The binder covered a patch on the protein component of bacterial ribonuclease P that runs from the end of a helix, across neighbouring strands, to the loops beside them. The helix offered long polar side chains, the strands offered exposed backbone and a few hydrophobic residues, and lysines lay at both ends of the patch.

Target sequence: MLPRGNRLTSKRDFERVKQKGTLFNKGSIGLSVYNRGDQKPTRVGIIVSLKVSKKAVDRNKIKRMIRESIRRKLDSFKKGYDIVFLTKTSIIDKDSKSVDGNIANLLERGGLVEK

Starting nanobody (VHH): QVQLQESGGGLVQAGGSLRLSCAASGRTSSVNTMGWFRQAPGKEREFVTAIQLWAGSTNYADSVKGRFTISRDNAKNTAYLQMNSLKPEDTAVYYCAGTNRLVLDSRSQVNYWGQGTQVTVSS

Co-folded model of the target and the binder:
Amino acid sequence: MLPRGNRLTSKRDFERVKQKGTLFNKGSIGLSVYNRGDQKPTRVGIIVSLKVSKKAVDRNKIKRMIRESIRRKLDSFKKGYDIVFLTKTSIIDKDSKSVDGNIANLLERGGLVEK
Amino acid sequence: QVQLQESGGGLVQAGGSLRLSCAASGRTSSVNTMGWFRQAPGKEREFVTAIQLWAGSTNYADSVKGRFTISRDNAKNTAYLQMNSLKPEDTAVYYCAGTNRLVLDSRSQVNYWGQGTQVTVSS
């Protein structure tokens, strides 16, 4: 579970990131990055669609895998962003090491982390 | 820098079909969603359709649903617009559009414009 201050929660804020954010993608993972322009903590949302799996247990496993990768990197996050991770259906076949590497790539390209 | 080049416009009779192409060149990794807008004489440039290059998801203006189909060929950095059952109301300059965003359904989201291609549908 991410700290409360790092959770993107409202439907309106999710839609803003999807509508206005810059998209980056690597393999089965996409990242939309919206610069709020403030100094408040970066907030993170994760979307795993029903197209990936109709089983909630599968989708929650994927969300947990992504969330754990993010948790390990939170100390290096820049402030002031709202970001949303998205997945393609092929994510169902990926292991945590592959996912972690793709997330690191996306965070760097998205300008979210210190070098 | 991204350049968008449209082709395929022309004159066609009502009920006919045309296929537009839009090839992206330059820094194409910064183009995440491609689509078309159109502008009829005396009107504002309006959204027609878009496709997300990564996921393949599509969006259509209500006025073209069921008649127009957008597709892409990522190996060629090209989007295609198949226009069927054309009506005189479809007469416009069609502009290819590209954005670095997930969603493209308004002009404010567009980062790159093509030069436009004329489509004329005669009755």

Residues are numbered sequentially along each chain, not by an antibody convention. All structures and changes in binding described here were computed, and none was measured.

At the start, the binder's CDR3 lay along target K18 to L23: N100 made a backbone hydrogen bond with L23, R101 rested against K20, L102 against K18, L23 and L86, and V103 and Q109 met Q19. In CDR1, N32 hydrogen-bonded to the backbone of target L23. In CDR2, W54 lay against target N25, S28, I29, G30, L86, T87 and K88.

## Round 1: R101S

R101S left predicted affinity about where it was. The CDR3 arginine had leaned on target K20, whereas serine hydrogen-bonded to the backbone of target Q19 and G21. Lost packing and new hydrogen bonds may have cancelled out, and the starting design remained the running best.

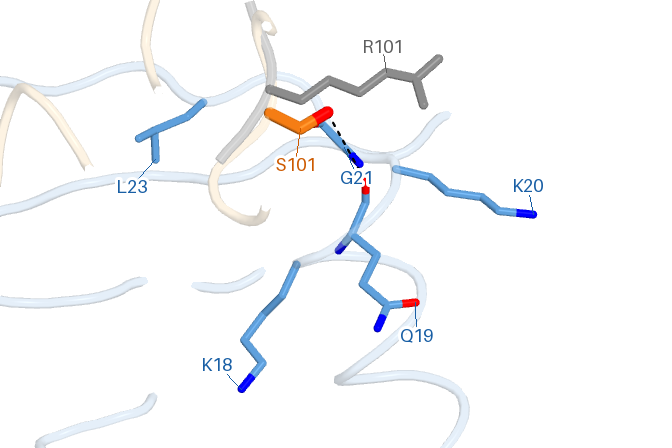
R101S near target K18 to G21 and L23, with the old side chain in gray, the new one in orange and target residues in blue. In every panel, a dashed line is a polar contact in that particular model; a bond that most other predictions lack is treated as absent in the text.

## Round 2: W54F

W54F was a far poorer predicted binder, and the complex could not be modelled with confidence. Tryptophan had spanned the target's strands and loops and hydrogen-bonded to the backbone of G27. Phenylalanine is smaller and has no ring NH, so an aromatic ring alone was apparently not enough.

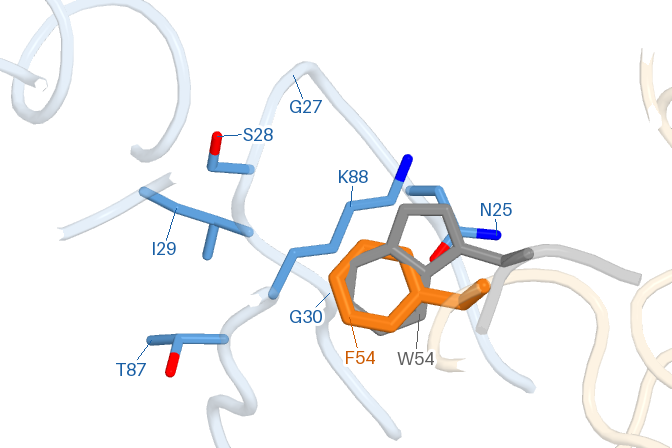
W54F with target N25, G27 to G30, T87 and K88.

## Round 3: W54M

With W54M, predicted affinity was much lower, and again no reliable placement emerged. Methionine is hydrophobic but narrow and flexible, probably a poor stand-in for a rigid plate lying across target G30 and its neighbours.

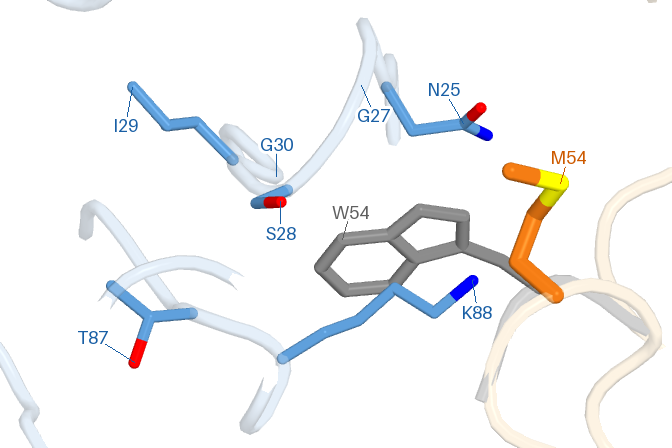
W54M laid onto the earlier design's pose, with target N25, G27 to G30, T87 and K88.

## Round 4: N32E/N100Y

N32E/N100Y was predicted to be very harmful, and the binder's position became uncertain. Both asparagines had hydrogen-bonded to the backbone of target L23, and N100 had also touched T22. Glutamate cannot donate a side-chain hydrogen bond and tyrosine needs much more room, but the two effects could not be separated.

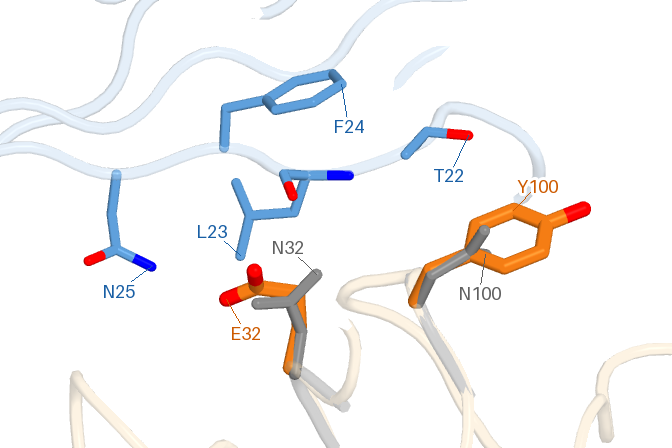
N32E/N100Y laid onto the earlier design's pose, with target T22 to N25.

## Round 5: R101S/D105N

R101S/D105N was predicted to bind more tightly and became the running best. S101 again traded contact with target K20 for hydrogen bonds to the backbone of Q19 and G21. Position 105, also in CDR3, only grazed target Q19 before and after. Nearby, binder L102 gained a backbone hydrogen bond with target K18, and Q109 gained one to the Q19 backbone.

Because R101S alone had been neutral, D105N seems to have made the difference, at least alongside serine. Its own contacts did not explain this, though removing the charge may have let the loop settle differently.

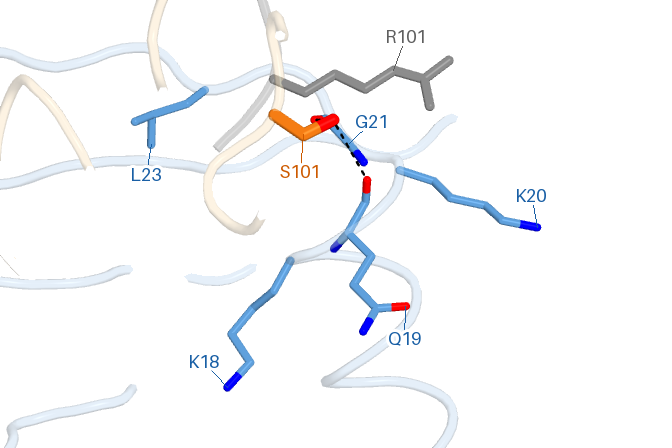
R101S, one of this round's substitutions, with target K18 to G21 and L23.

## Round 6: S101T

S101T was a better predicted binder and was carried forward. Serine's hydrogen bonds gave way to threonine nestling against target Q19 and K20, while binder N100 gained contact with T22. The extra methyl group probably fitted the nonpolar stems of those long target side chains, and the branching may have steadied the loop.

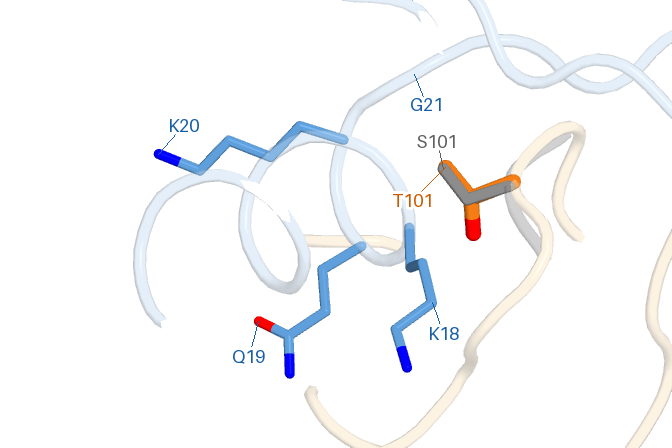
S101T with target K18 to G21.

## Round 7: S57G/T101S

For S57G/T101S, predicted affinity was essentially unchanged, so the running best kept S57 and T101. Position 57, in CDR2, had no lasting target contact in either form. S101 returned to the backbone of target Q19 and G21, and binder W54 lost a backbone hydrogen bond to K88. The contacts did not explain why undoing the previous round cost so little. Glycine may have compensated, or threonine's advantage may have been modest.

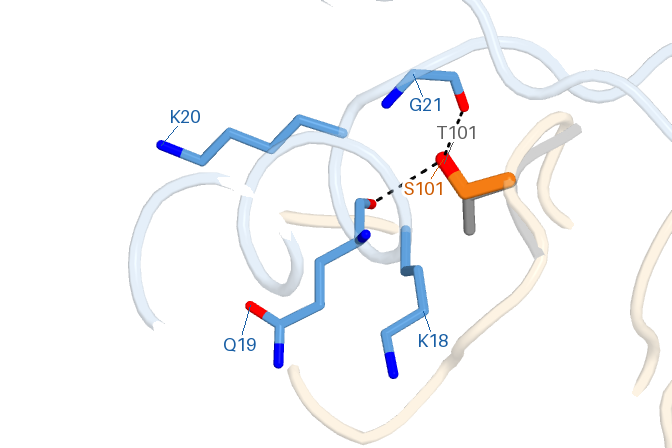
T101S, one of this round's substitutions, with target K18 to G21.

## Round 8: W54N

W54N was expected to be a much weaker binder, with no dependable model of the complex. Asparagine can donate a hydrogen bond, as tryptophan did to target G27, but it offers little surface to I29, G30 and L86. Hydrogen-bonding ability apparently could not replace the large ring.

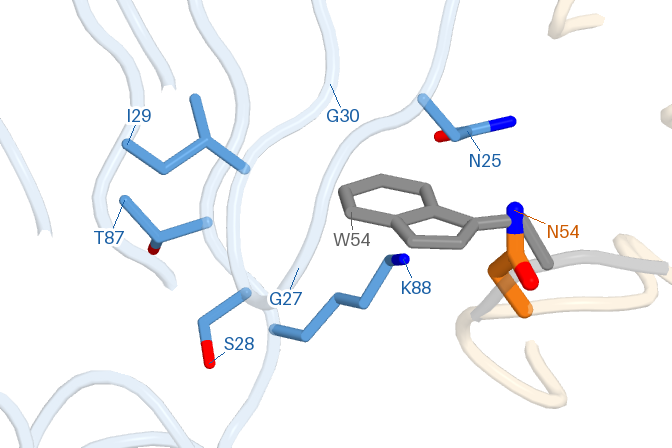
W54N with target N25, G27 to G30, T87 and K88.

## Round 9: T101D

Predicted affinity was far lower with T101D, and the binder could not be placed reliably. Threonine had lain against target Q19 and K20. Aspartate might seem a natural partner for that lysine, but its short side chain may have held a carboxylate against the target backbone, where shedding water would be costly.

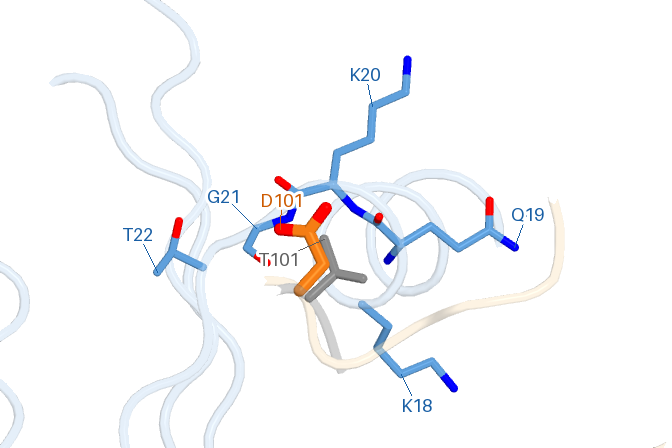
T101D laid onto the earlier design's pose, with target K18 to T22.

## Round 10: N105H

N105H was predicted to be harmless but brought no gain, and N105 stayed. Asparagine had only brushed target Q19, while histidine lay against it and formed a hydrogen bond. A new bond at the rim of an interface competes with water, which may be why it added so little.

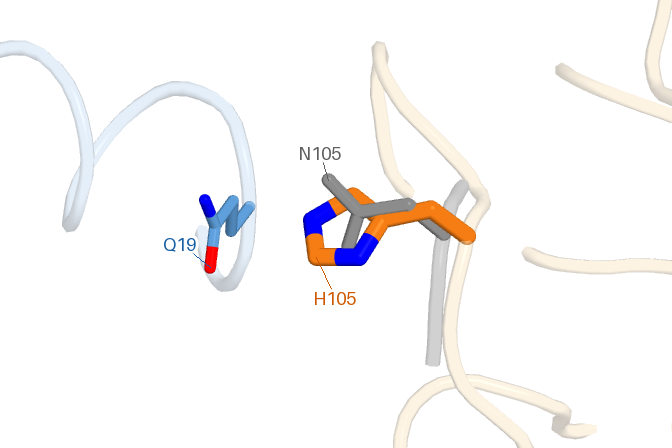
N105H with target Q19.

## Round 11: Q109R

Q109R was predicted to bind much more weakly. Arginine still hydrogen-bonded to target Q19, but the CDR3 glutamine's bond to the Q19 backbone was gone. Binder N100 also lost contact with T22, T101 lost contact with Q19, and V103 lost a backbone hydrogen bond with K18. The longer, positive side chain seems to have unseated CDR3 from this lysine-rich helix end.

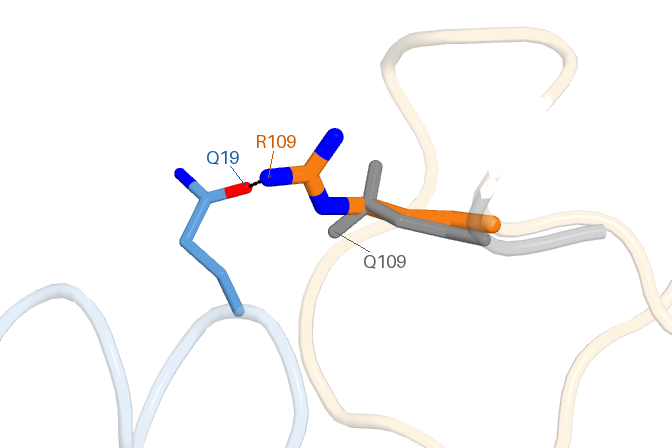
Q109R with target Q19.

## Round 12: W54A/N105R

W54A/N105R was a far poorer predicted binder whose placement was uncertain. Alanine removed the ring that had covered the target around G30, and arginine put a positive charge where asparagine had skimmed Q19. The earlier rounds at position 54 made the lost tryptophan a likely cause, but neither substitution was tested alone.

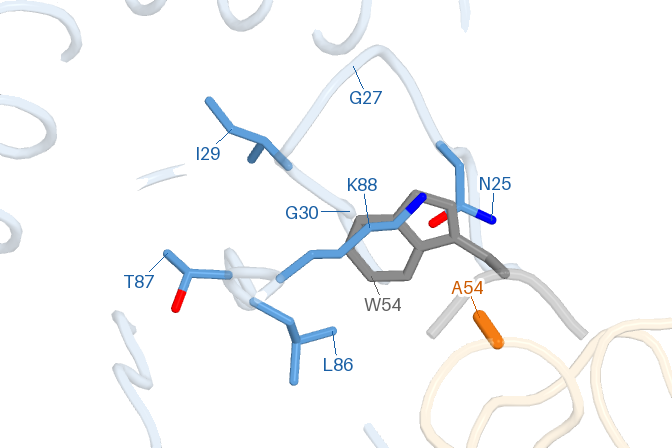
W54A, one of this round's substitutions, with target N25, G27, I29, G30 and L86 to K88.

## Round 13: W54E

W54E was predicted to be strongly harmful. Glutamate touched target K88 and formed a salt bridge with it, but tryptophan's other contacts disappeared, as did that between binder N100 and target T22. An exposed charge pair apparently could not make up for so much uncovered surface.

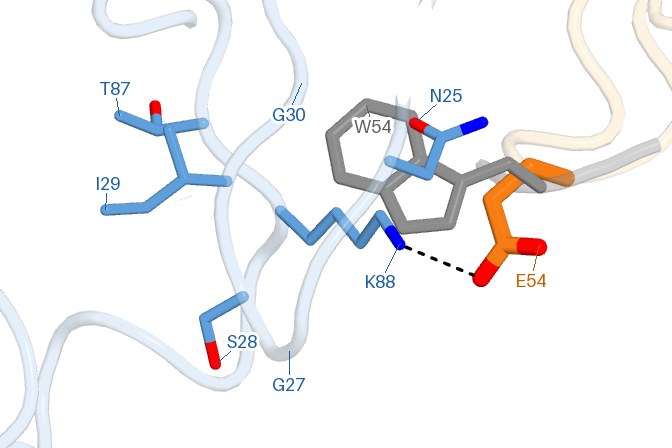
W54E with target N25, G27 to G30, T87 and K88.

## Round 14: S57I

With S57I, the design was predicted to bind about as tightly as the running best, which kept its serine. Neither side chain made steady contact with the target, so the added hydrophobic bulk seemingly had nothing to rest on.

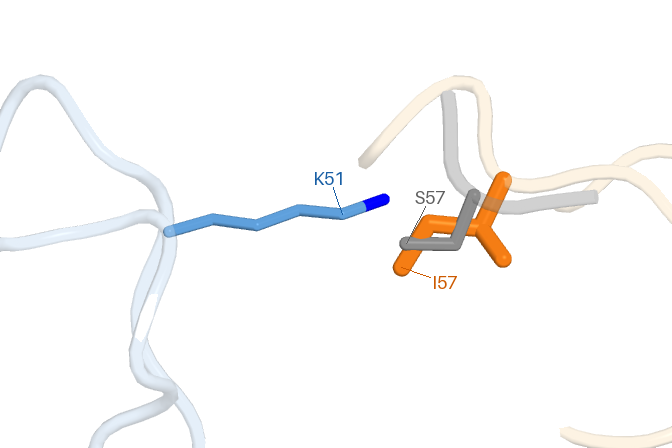
S57I with target K51.

## Round 15: W54D

W54D was expected to bind far more weakly. Like glutamate, aspartate formed a salt bridge with target K88 and gave up the rest of tryptophan's footprint. Binder N32 gained a hydrogen bond to target N25, yet these polar contacts seemed a poor exchange for broad packing.

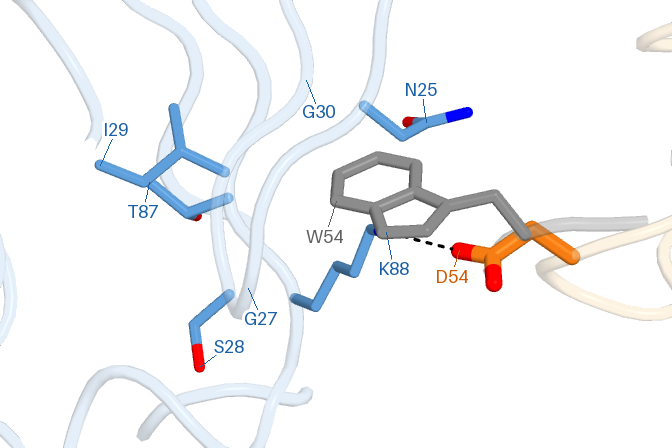
W54D with target N25, G27 to G30, T87 and K88.

## Round 16: L102N/Q109R

L102N/Q109R gave much lower predicted affinity and no trustworthy model of the complex. Leucine had sat against target K18, L23 and L86, a largely nonpolar spot that asparagine would probably suit less well. However, Q109R had been predicted to be very harmful by itself, so the cost of L102N remained unknown.

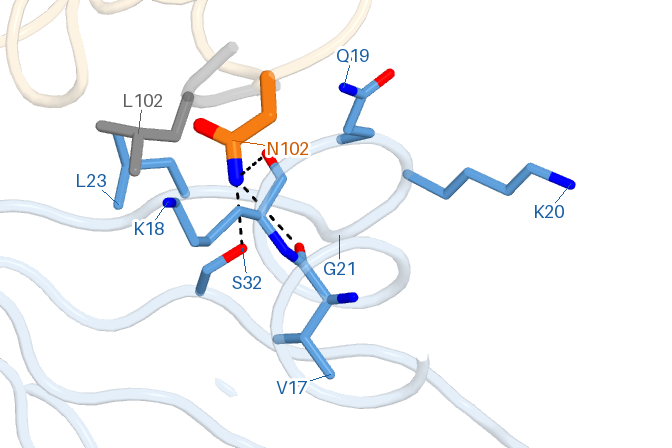
L102N, one of this round's substitutions, with target V17 to G21, L23 and S32.

## Round 17: A55L

A55L was predicted to be helpful and became the running best. The CDR2 alanine had made no lasting contact, whereas leucine reached target K88, probably along the lysine's hydrocarbon stem. Binder W54 kept its packing but lost its hydrogen bonds to G27 and K88. That trade suggested that covering this surface mattered more than those bonds did.

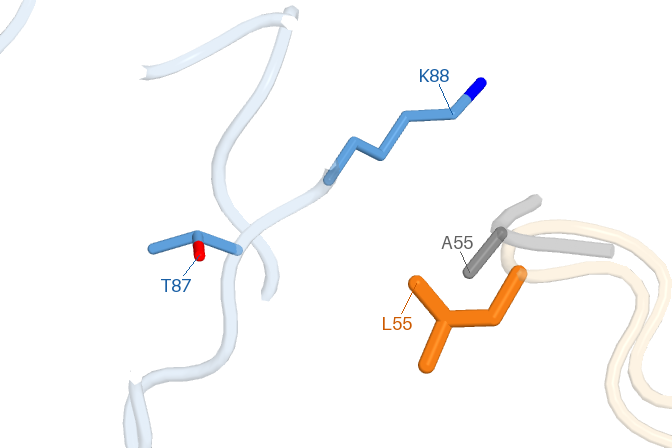
A55L with target T87 and K88.

## Round 18: N32G/S57D

N32G/S57D was predicted to bind far more weakly. Glycine lost asparagine's hydrogen bond to the backbone of target L23 and hardly reached that residue, while D57 just grazed target K51. Binder S29 and L55 gained backbone hydrogen bonds to target N25 and K51 respectively, and L102 gained contact with L23, but N100 lost T22. Since position 57 had tolerated other residues, N32G was the likelier cause, though the new charge could not be excluded.

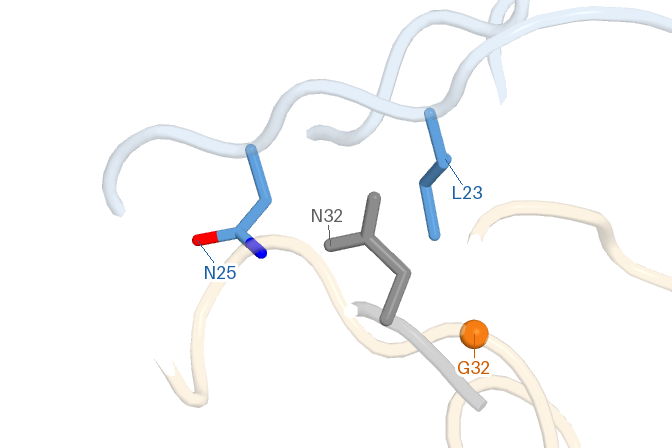
N32G, one of this round's substitutions, with target L23 and N25.

## The final design

The best design overall came from round 17 and carried A55L/R101T/D105N. It was predicted to bind far more tightly than the starting nanobody, and its interface was modelled with confidence.

Final sequence: QVQLQESGGGLVQAGGSLRLSCAASGRTSSVNTMGWFRQAPGKEREFVTAIQLWLGSTNYADSVKGRFTISRDNAKNTAYLQMNSLKPEDTAVYYCAGTNTLVLNSRSQVNYWGQGTQVTVSS

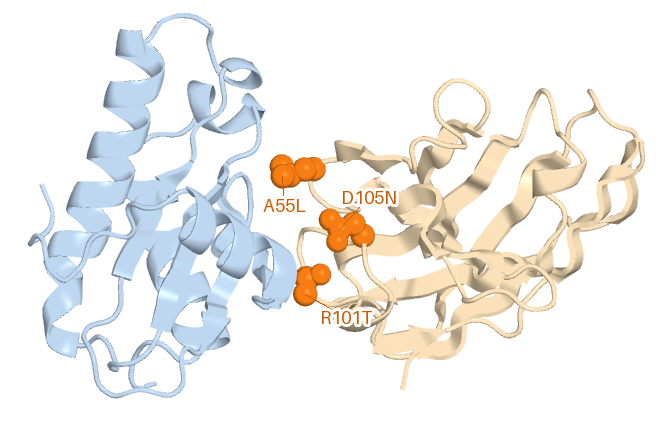
The whole final complex, with the target in pale blue, the binder in pale orange and the side chains that differ from the start as orange spheres.

## What the target wanted

Above all, the predictions favored tryptophan at binder position 54, spread over target N25, S28 to G30 and L86 to K88, with leucine at 55 extending the cover over K88. Smaller aromatic, flexible, polar and acidic replacements for W54 all sharply lowered predicted affinity, even when they formed a salt bridge.

Along target K18 to L23, the predictions favored a close-fitting CDR3, with a small, uncharged threonine at 101, a neutral residue at 105 and glutamine at 109. Aspartate at 101 and arginine at 109 were the substitutions to avoid there. N32, N100, L102 and V103 supplied packing and hydrogen bonds to the target backbone, which argued for keeping them, although the first three were changed only in pairs and V103 never was. Position 57 offered no predicted gain. Despite the target's lysines, the models favored close packing and backbone pairing over added negative charge.